Client: The target is a DUF551 domain-containing protein.

Target sequence: MIHEARHKMSDGFGIDWISVDERLPESKEGQWSKDVIALSDSGDVFKLAFMGGYWQRTQAFIDSGATKVTHWMPLIYPDD

Starting binder sequence: SNDLLGSSPRVRSLMREAMRTAFAFQKGEKGMTKAKALSRLRRLASELSKQPAASDSAREIVESFIRIVKAA

Predicted starting complex, target first:
Amino acid sequence: MIHEARHKMSDGFGIDWISVDERLPESKEGQWSKDVIALSDSGDVFKLAFMGGYWQRTQAFIDSGATKVTHWMPLIYPDD
Amino acid sequence: SNDLLGSSPRVRSLMREAMRTAFAFQKGEKGMTKAKALSRLRRLASELSKQPAASDSAREIVESFIRIVKAA
Repeated sequence: MIHEARHKMSDGFGIDWISVDERLPESKEGQWSKDVIALSDSGDVFKLAFMGGYWQRTQAFIDSGATKVTHWMPLIYPDD
Repeated sequence: SNDLLGSSPRVRSLMREAMRTAFAFQKGEKGMTKAKALSRLRRLASELSKQPAASDSAREIVESFIRIVKAA
């Protein structure tokens, strides 16, 4: 069940790290999700996508020594 | 495009500091005001722009943090 942790920020946007154990990025079958900001067990952040139980394994992710994504959050793009 | 972390310890350090700044602000850590978080993130974005190894992805992440803090 999704908890509204963003209430601490008191807005419609928030930095709300989502545990991979609670919720994964939405993806259509056979397609990558939208890119997200992913936090790894190495303590690093990456721009990655998710598909079918698997996180994208970019070269930076591999080189960092990360073994798994632990949390993620949406990228926020400019409206204009 | 190249990933933000694989080729440069400096970029890795800048990205970690940006993440920690945004996270501290999100948690309401004492002393991490909106103005302080924005100032730090903008400095980190500027430093990141000086790194030849920094990918577009690295820049996008820091800009997302800035947008979130501004909107808070």

Consultant: All structures and binding outcomes here are computed, and would need experiments to confirm them.

Client: For the first step, how does Ser64Gln affect the binder's affinity?

Consultant: Predicted affinity decreases. Binder Ser64, in helix 3, rests against target Leu75 and Ile76 and hydrogen-bonds to the Ile76 backbone. Glutamine keeps these contacts and adds target Ile37 and the Pro74 backbone, but binder Arg67 loses its packing against target Ile76 and Tyr77. A polar amide may be a poor match for this greasy patch.

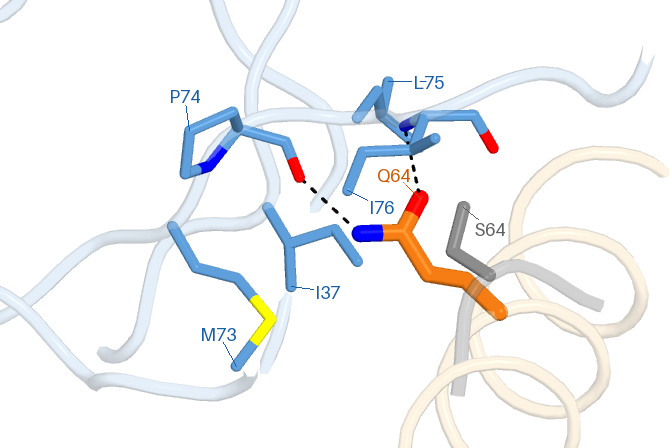
Ser64Gln, with the old side chain in gray, the new one in orange, and target Ile37, Pro74, Leu75 and Ile76 in blue. Dashes in these pictures mark polar contacts in a single prediction; the text counts only contacts that most of the models share.

Client: Would Ser64Arg count as an affinity-maturing swap?

Consultant: No, it is predicted to erode affinity severely. Serine's place beside target Leu75 and Ile76 is well defined, but the arginine variant cannot be reliably positioned. Burying a charge among those hydrophobic residues is plausibly costly.

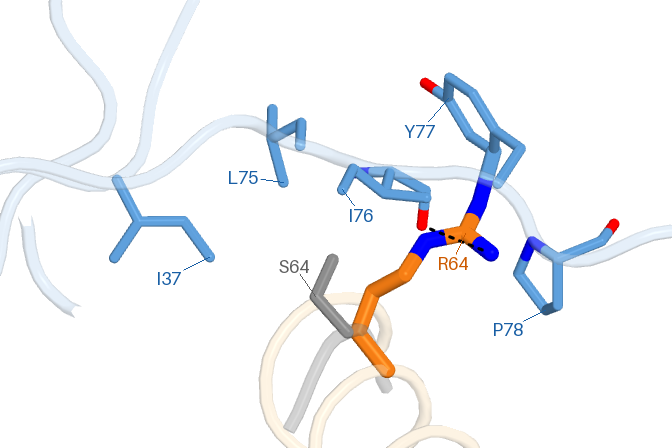
Ser64Arg with target Ile37, Leu75, Ile76 and Tyr77.

Client: Is Leu5Phe with Ser64Asp a gain, a loss or neutral for binding?

Consultant: A large predicted loss. Binder Leu5, in a loop, only grazes target Ala60, and the variant has no dependable bound structure. Aspartate again brings charge toward target Leu75 and Ile76, a reasonable suspect, though the two swaps cannot be separated.

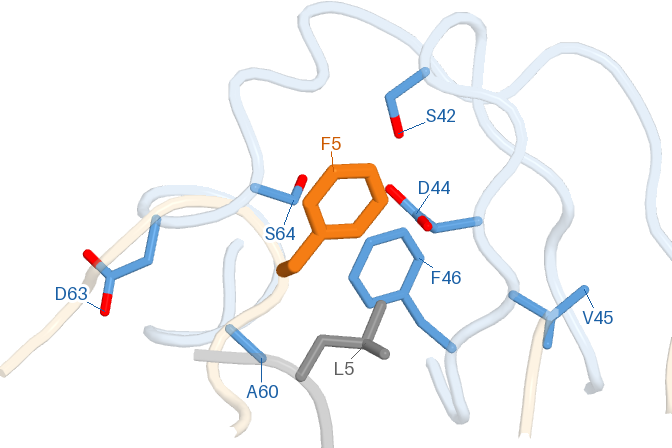
Leu5Phe, overlaid on the earlier design's pose, with target Phe46, Ala60 and Asp63.

Client: What do Asp3Glu and Ile61Met together do to affinity?

Consultant: Modelled affinity drops sharply, so the starting design remains the reference. Binder Asp3 has no lasting target contact, whereas Ile61 in helix 3 nestles against target Ile37, Phe46 and Lys47. No trustworthy arrangement emerges for the variant. Flexible methionine may fit less well than branched isoleucine, but it is not tested alone.

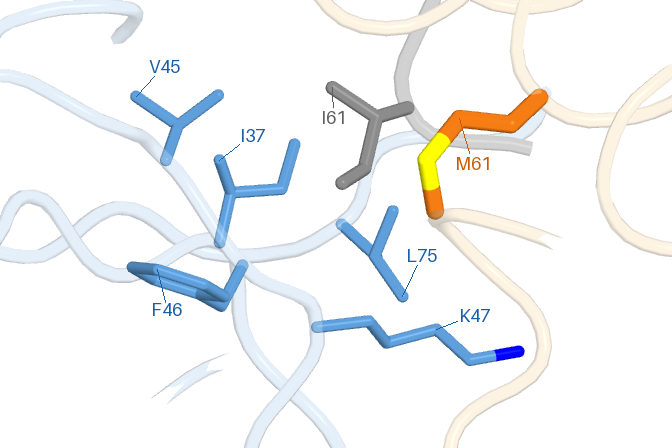
Ile61Met with target Ile37, Phe46 and Lys47.

Client: Does Gln26Lys mature affinity?

Consultant: Yes, it is predicted to, and this variant becomes the reference. Binder Gln26, in helix 1, leans on target Ile15 and hydrogen-bonds to its backbone; lysine keeps only the bond. Binder Phe23 now reaches target Met73 and binder Arg16 bonds to the target Gly43 backbone, while other contacts lapse, including binder Phe65 with target Trp17. The positive charge may suit nearby target Asp16, although no salt bridge appears in this structure.

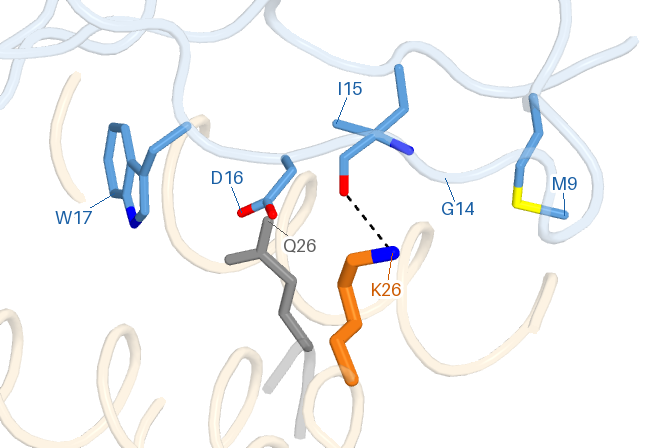
Gln26Lys with target Ile15, Asp16 and Trp17.

Client: How would you label Phe23Trp with Ile61Met?

Consultant: As a large loss in computed binding. In the reference, binder Phe23 lies against target Trp17 and Met73, and binder Ile61 against target Ile37, Val45 and Phe46. The variant's placement is too uncertain to give contacts. Both pairs containing Ile61Met fare badly, which casts suspicion on it, but tryptophan's bulk could also hurt.

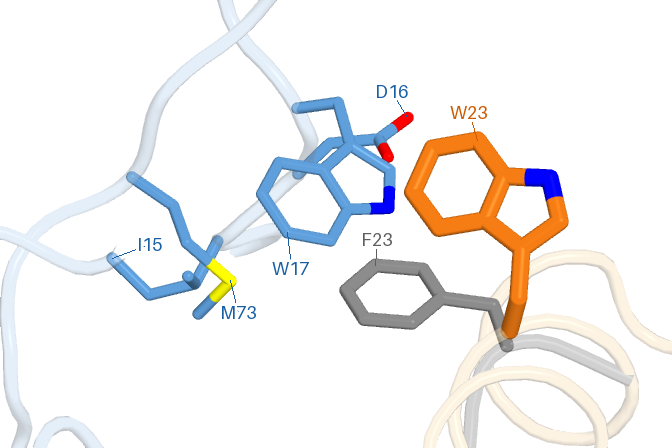
Phe23Trp, overlaid on the earlier design's pose, with target Trp17 and Met73.

Client: Evaluate the effect of Gly6Val on affinity.

Consultant: No discernible effect is predicted. Binder Gly6 skims target Phe46, Ala60, Asp63 and Ser64, and valine settles onto that alanine. Binder Ala72 picks up target Phe13, while binder Arg16 loses its bond to target Gly43. These shifts may cancel, and glycine stays.

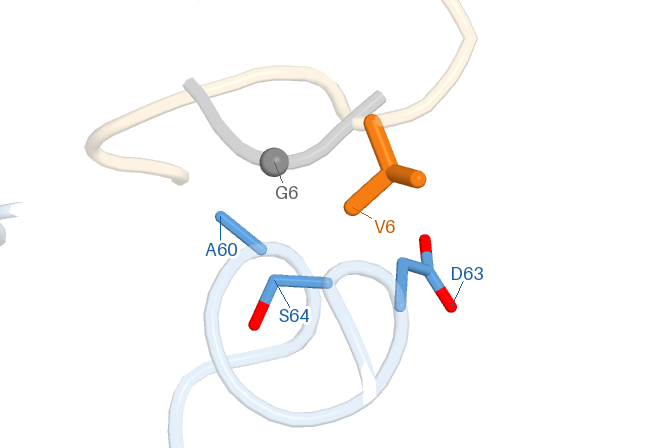
Gly6Val with target Ala60, Asp63 and Ser64.

Client: Would Ser7Arg be affinity-maturing?

Consultant: No, it erodes predicted affinity. Binder Ser7 only brushes target Asp63, and arginine forms a salt bridge with it. However, binder Arg16 and Phe23 lose their respective links to the target Gly43 backbone and Met73. A salt bridge from a loop, probably exposed to water, may be worth too little to compensate.

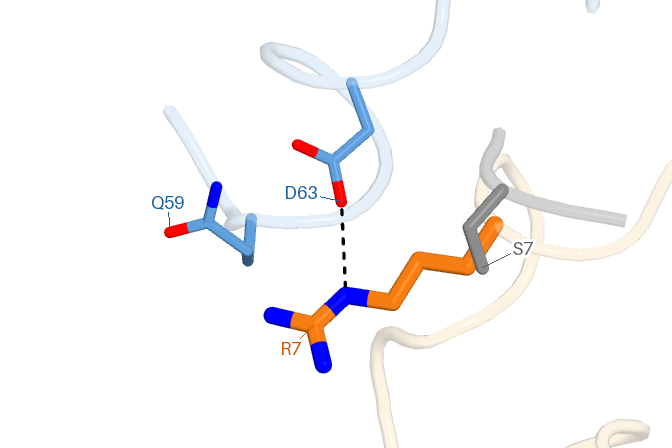
Ser7Arg with target Gln59 and Asp63.

Client: Gain, loss or neutral for Arg67Phe with Ile68Lys?

Consultant: A predicted gain, and both helix 3 swaps enter the reference. Phe67 gives up arginine's hydrogen bond to the target Ile76 backbone but still covers target Ile76, Tyr77 and Pro78, a surface suited to an aromatic ring. Where Ile68 touches target Met73 and Ile76, Lys68 lies along target Ile15 and Met73 and bonds to the Gly14 and Pro74 backbones. Lysine can pack with its carbon chain while its tip donates hydrogen bonds. Binder Lys26 also gains a salt bridge with target Asp16. Neither swap can take the credit alone.

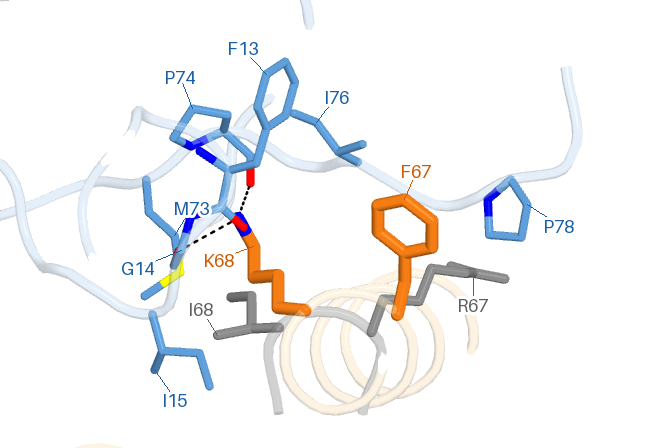
Arg67Phe and Ile68Lys with target Gly14, Ile15, Met73, Pro74, Ile76 and Pro78.

Client: What is the effect of Asp3Ser with Glu60Ala?

Consultant: Computed affinity is about the same, so neither is kept. Binder Ser3 comes just within reach of target Thr58 and Ala60, where aspartate has no steady partner. Alanine at binder position 60 retains contact with target Tyr77 but gives up glutamate's salt bridge to target Lys47, suggesting that this bridge is dispensable.

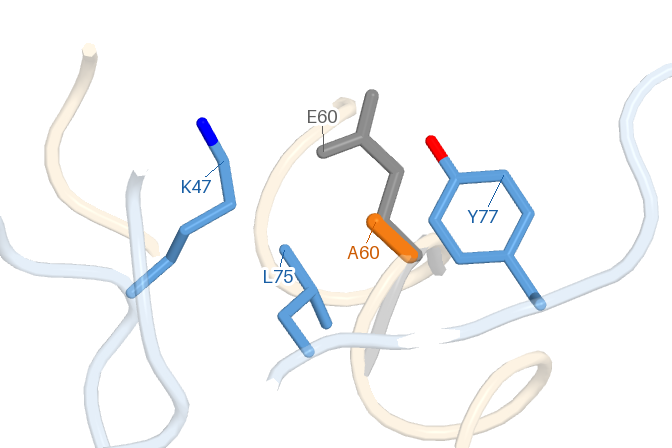
Glu60Ala with target Lys47, Leu75 and Tyr77.

Client: Is Ala72Val an affinity-maturing swap?

Consultant: No, expected affinity stays flat. Neither alanine nor valine holds a contact with the target from the binder's C-terminus, so the extra carbons seem to have nothing to do. The reference is unchanged.

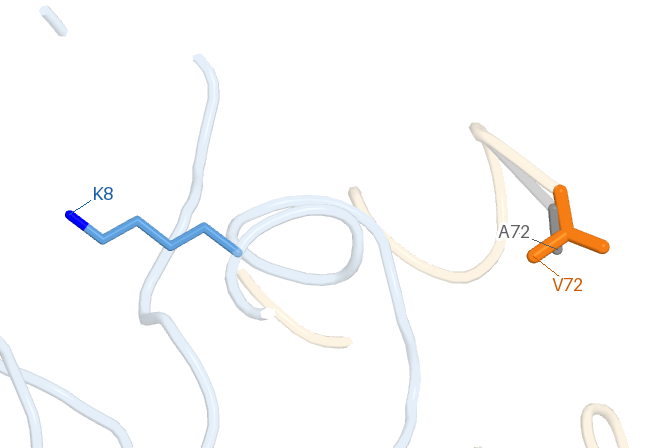
Ala72Val with target Lys8.

Client: Which label does Ser64Phe get?

Consultant: Gain, by prediction, and it joins the reference. Serine's hydrogen bond to the target Ile76 backbone goes, and the ring spreads across target Ile37, Leu75, Ile76 and Tyr77. Binder Ser7 also engages target Ala60, though binder Phe65 and Phe67 shed some packing. Given the glutamine and arginine results, this site appears to accept a large side chain if it is nonpolar.

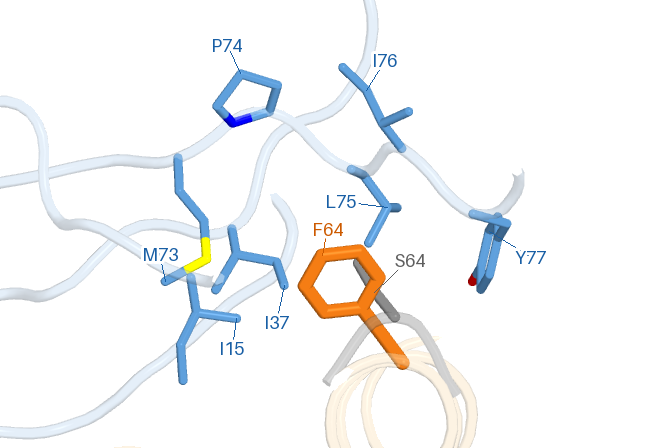
Ser64Phe with target Ile37, Leu75, Ile76 and Tyr77.

Client: How does affinity respond to Gly6Pro?

Consultant: It is predicted to fall steeply. Glycine sits lightly by target Gln59, Ala60 and Asp63. Proline presses on that aspartate, and neighbouring binder Ser7 loses both its packing and its backbone hydrogen bond with target Ala60. The rigid ring probably restricts the shape this loop can take.

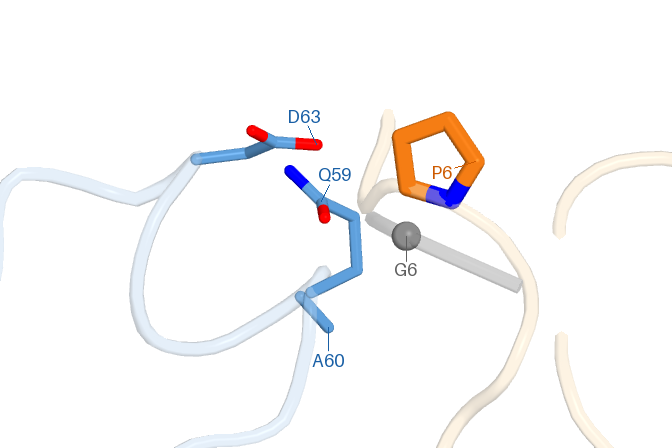
Gly6Pro with target Gln59, Ala60 and Asp63.

Client: Would Met19Ile with Phe23Asn mature affinity?

Consultant: No, this step erodes modelled affinity heavily. Binder Met19 spans target Trp17, Leu39 and Val45, while isoleucine meets only target Asp44 and Val45. Binder Phe23 covers target Ile15, Trp17 and Met73, while asparagine offers just a hydrogen bond to the tryptophan. Together the swaps seem to strip helix 1 of much of its hydrophobic grip.

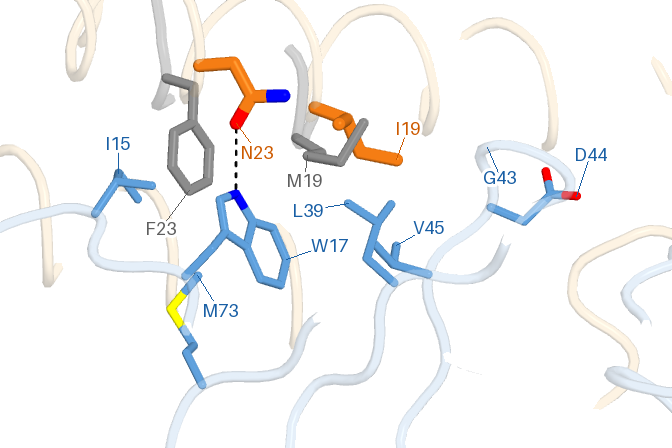
Met19Ile and Phe23Asn with target Ile15, Trp17, Leu39, Val45 and Met73.

Client: Is Leu5Ile a gain, a loss or neutral?

Consultant: Neutral for predicted binding, and leucine stays. Either side chain makes only glancing contact with target Gln59 and Ala60. A new hydrogen bond between the backbones of binder Asp3 and target Gln59 brings no evident benefit.

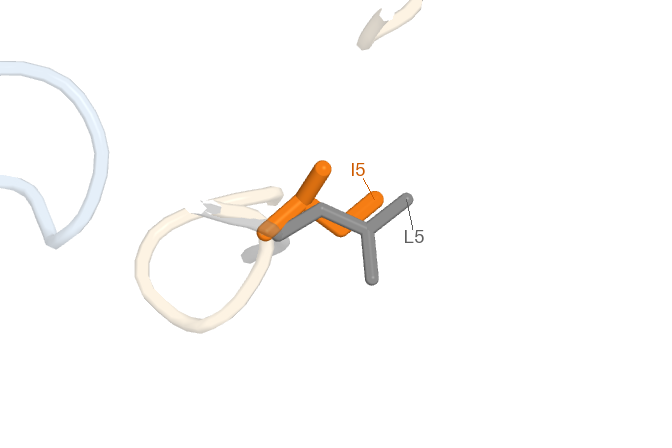
Leu5Ile, with no target residue near enough to be drawn.

Client: Evaluate Phe23Ala combined with Lys26Phe.

Consultant: Predicted affinity decreases greatly. Alanine loses the ring's contacts with target Ile15, Trp17 and Met73. Binder Phe26 rests on target Gly14 and Ile15, but lacks lysine's backbone hydrogen bond and its salt bridge to target Asp16. The binder also shifts on the target. A ring at position 26 apparently cannot make up for what both positions surrender.

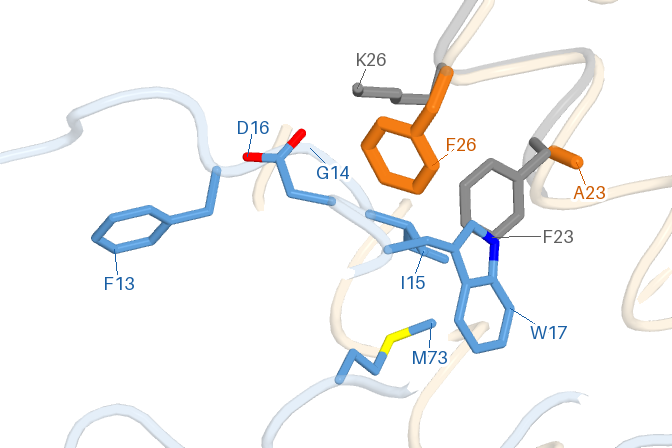
Phe23Ala and Lys26Phe with target Gly14, Ile15, Asp16, Trp17 and Met73.

Client: Which design comes out best overall?

Consultant: The one carrying Gln26Lys, Ser64Phe, Arg67Phe and Ile68Lys. It is predicted to bind far better than the start, and its interface is modelled with confidence.

Final sequence: SNDLLGSSPRVRSLMREAMRTAFAFKKGEKGMTKAKALSRLRRLASELSKQPAASDSAREIVEFFIFKVKAA

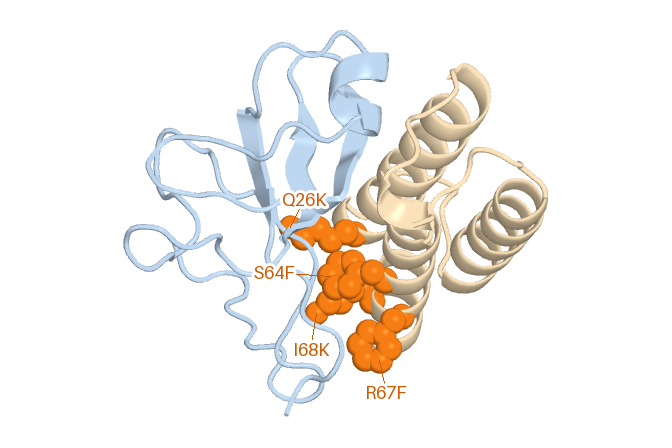
The final complex, with the target in pale blue, the binder in pale orange, and side chains that differ from the start as orange spheres.

Client: So what does this target want from a binder?

Consultant: The predictions favor a hydrophobic face built from two helices. On helix 3, that means Ile61 against target Ile37, Phe46 and Lys47, an aromatic ring at 64 over target Ile37 and Leu75 through Tyr77, and Phe67 on target Tyr77 and Pro78. On helix 1, it means long, nonpolar Met19 and aromatic Phe23 around target Trp17. Of these positions only 64 is tested alone, so the others are less certain.

Around that face, they favor positive side chains: binder Lys26 by target Asp16, and the unchanged Arg16 by target Asp44. Binder Lys68, which arrives together with Phe67, ends up lying on target Ile15 and bonding to the target Ile76 backbone.

They disfavor glutamine or a charge at binder position 64, proline at 6, arginine at 7, and the paired swaps that replace Met19, Phe23 or Ile61. Mild swaps near the binder's ends, such as Leu5Ile and Ala72Val, offer little, and an added hydrogen bond or salt bridge is no assurance of better predicted binding when hydrophobic packing is lost.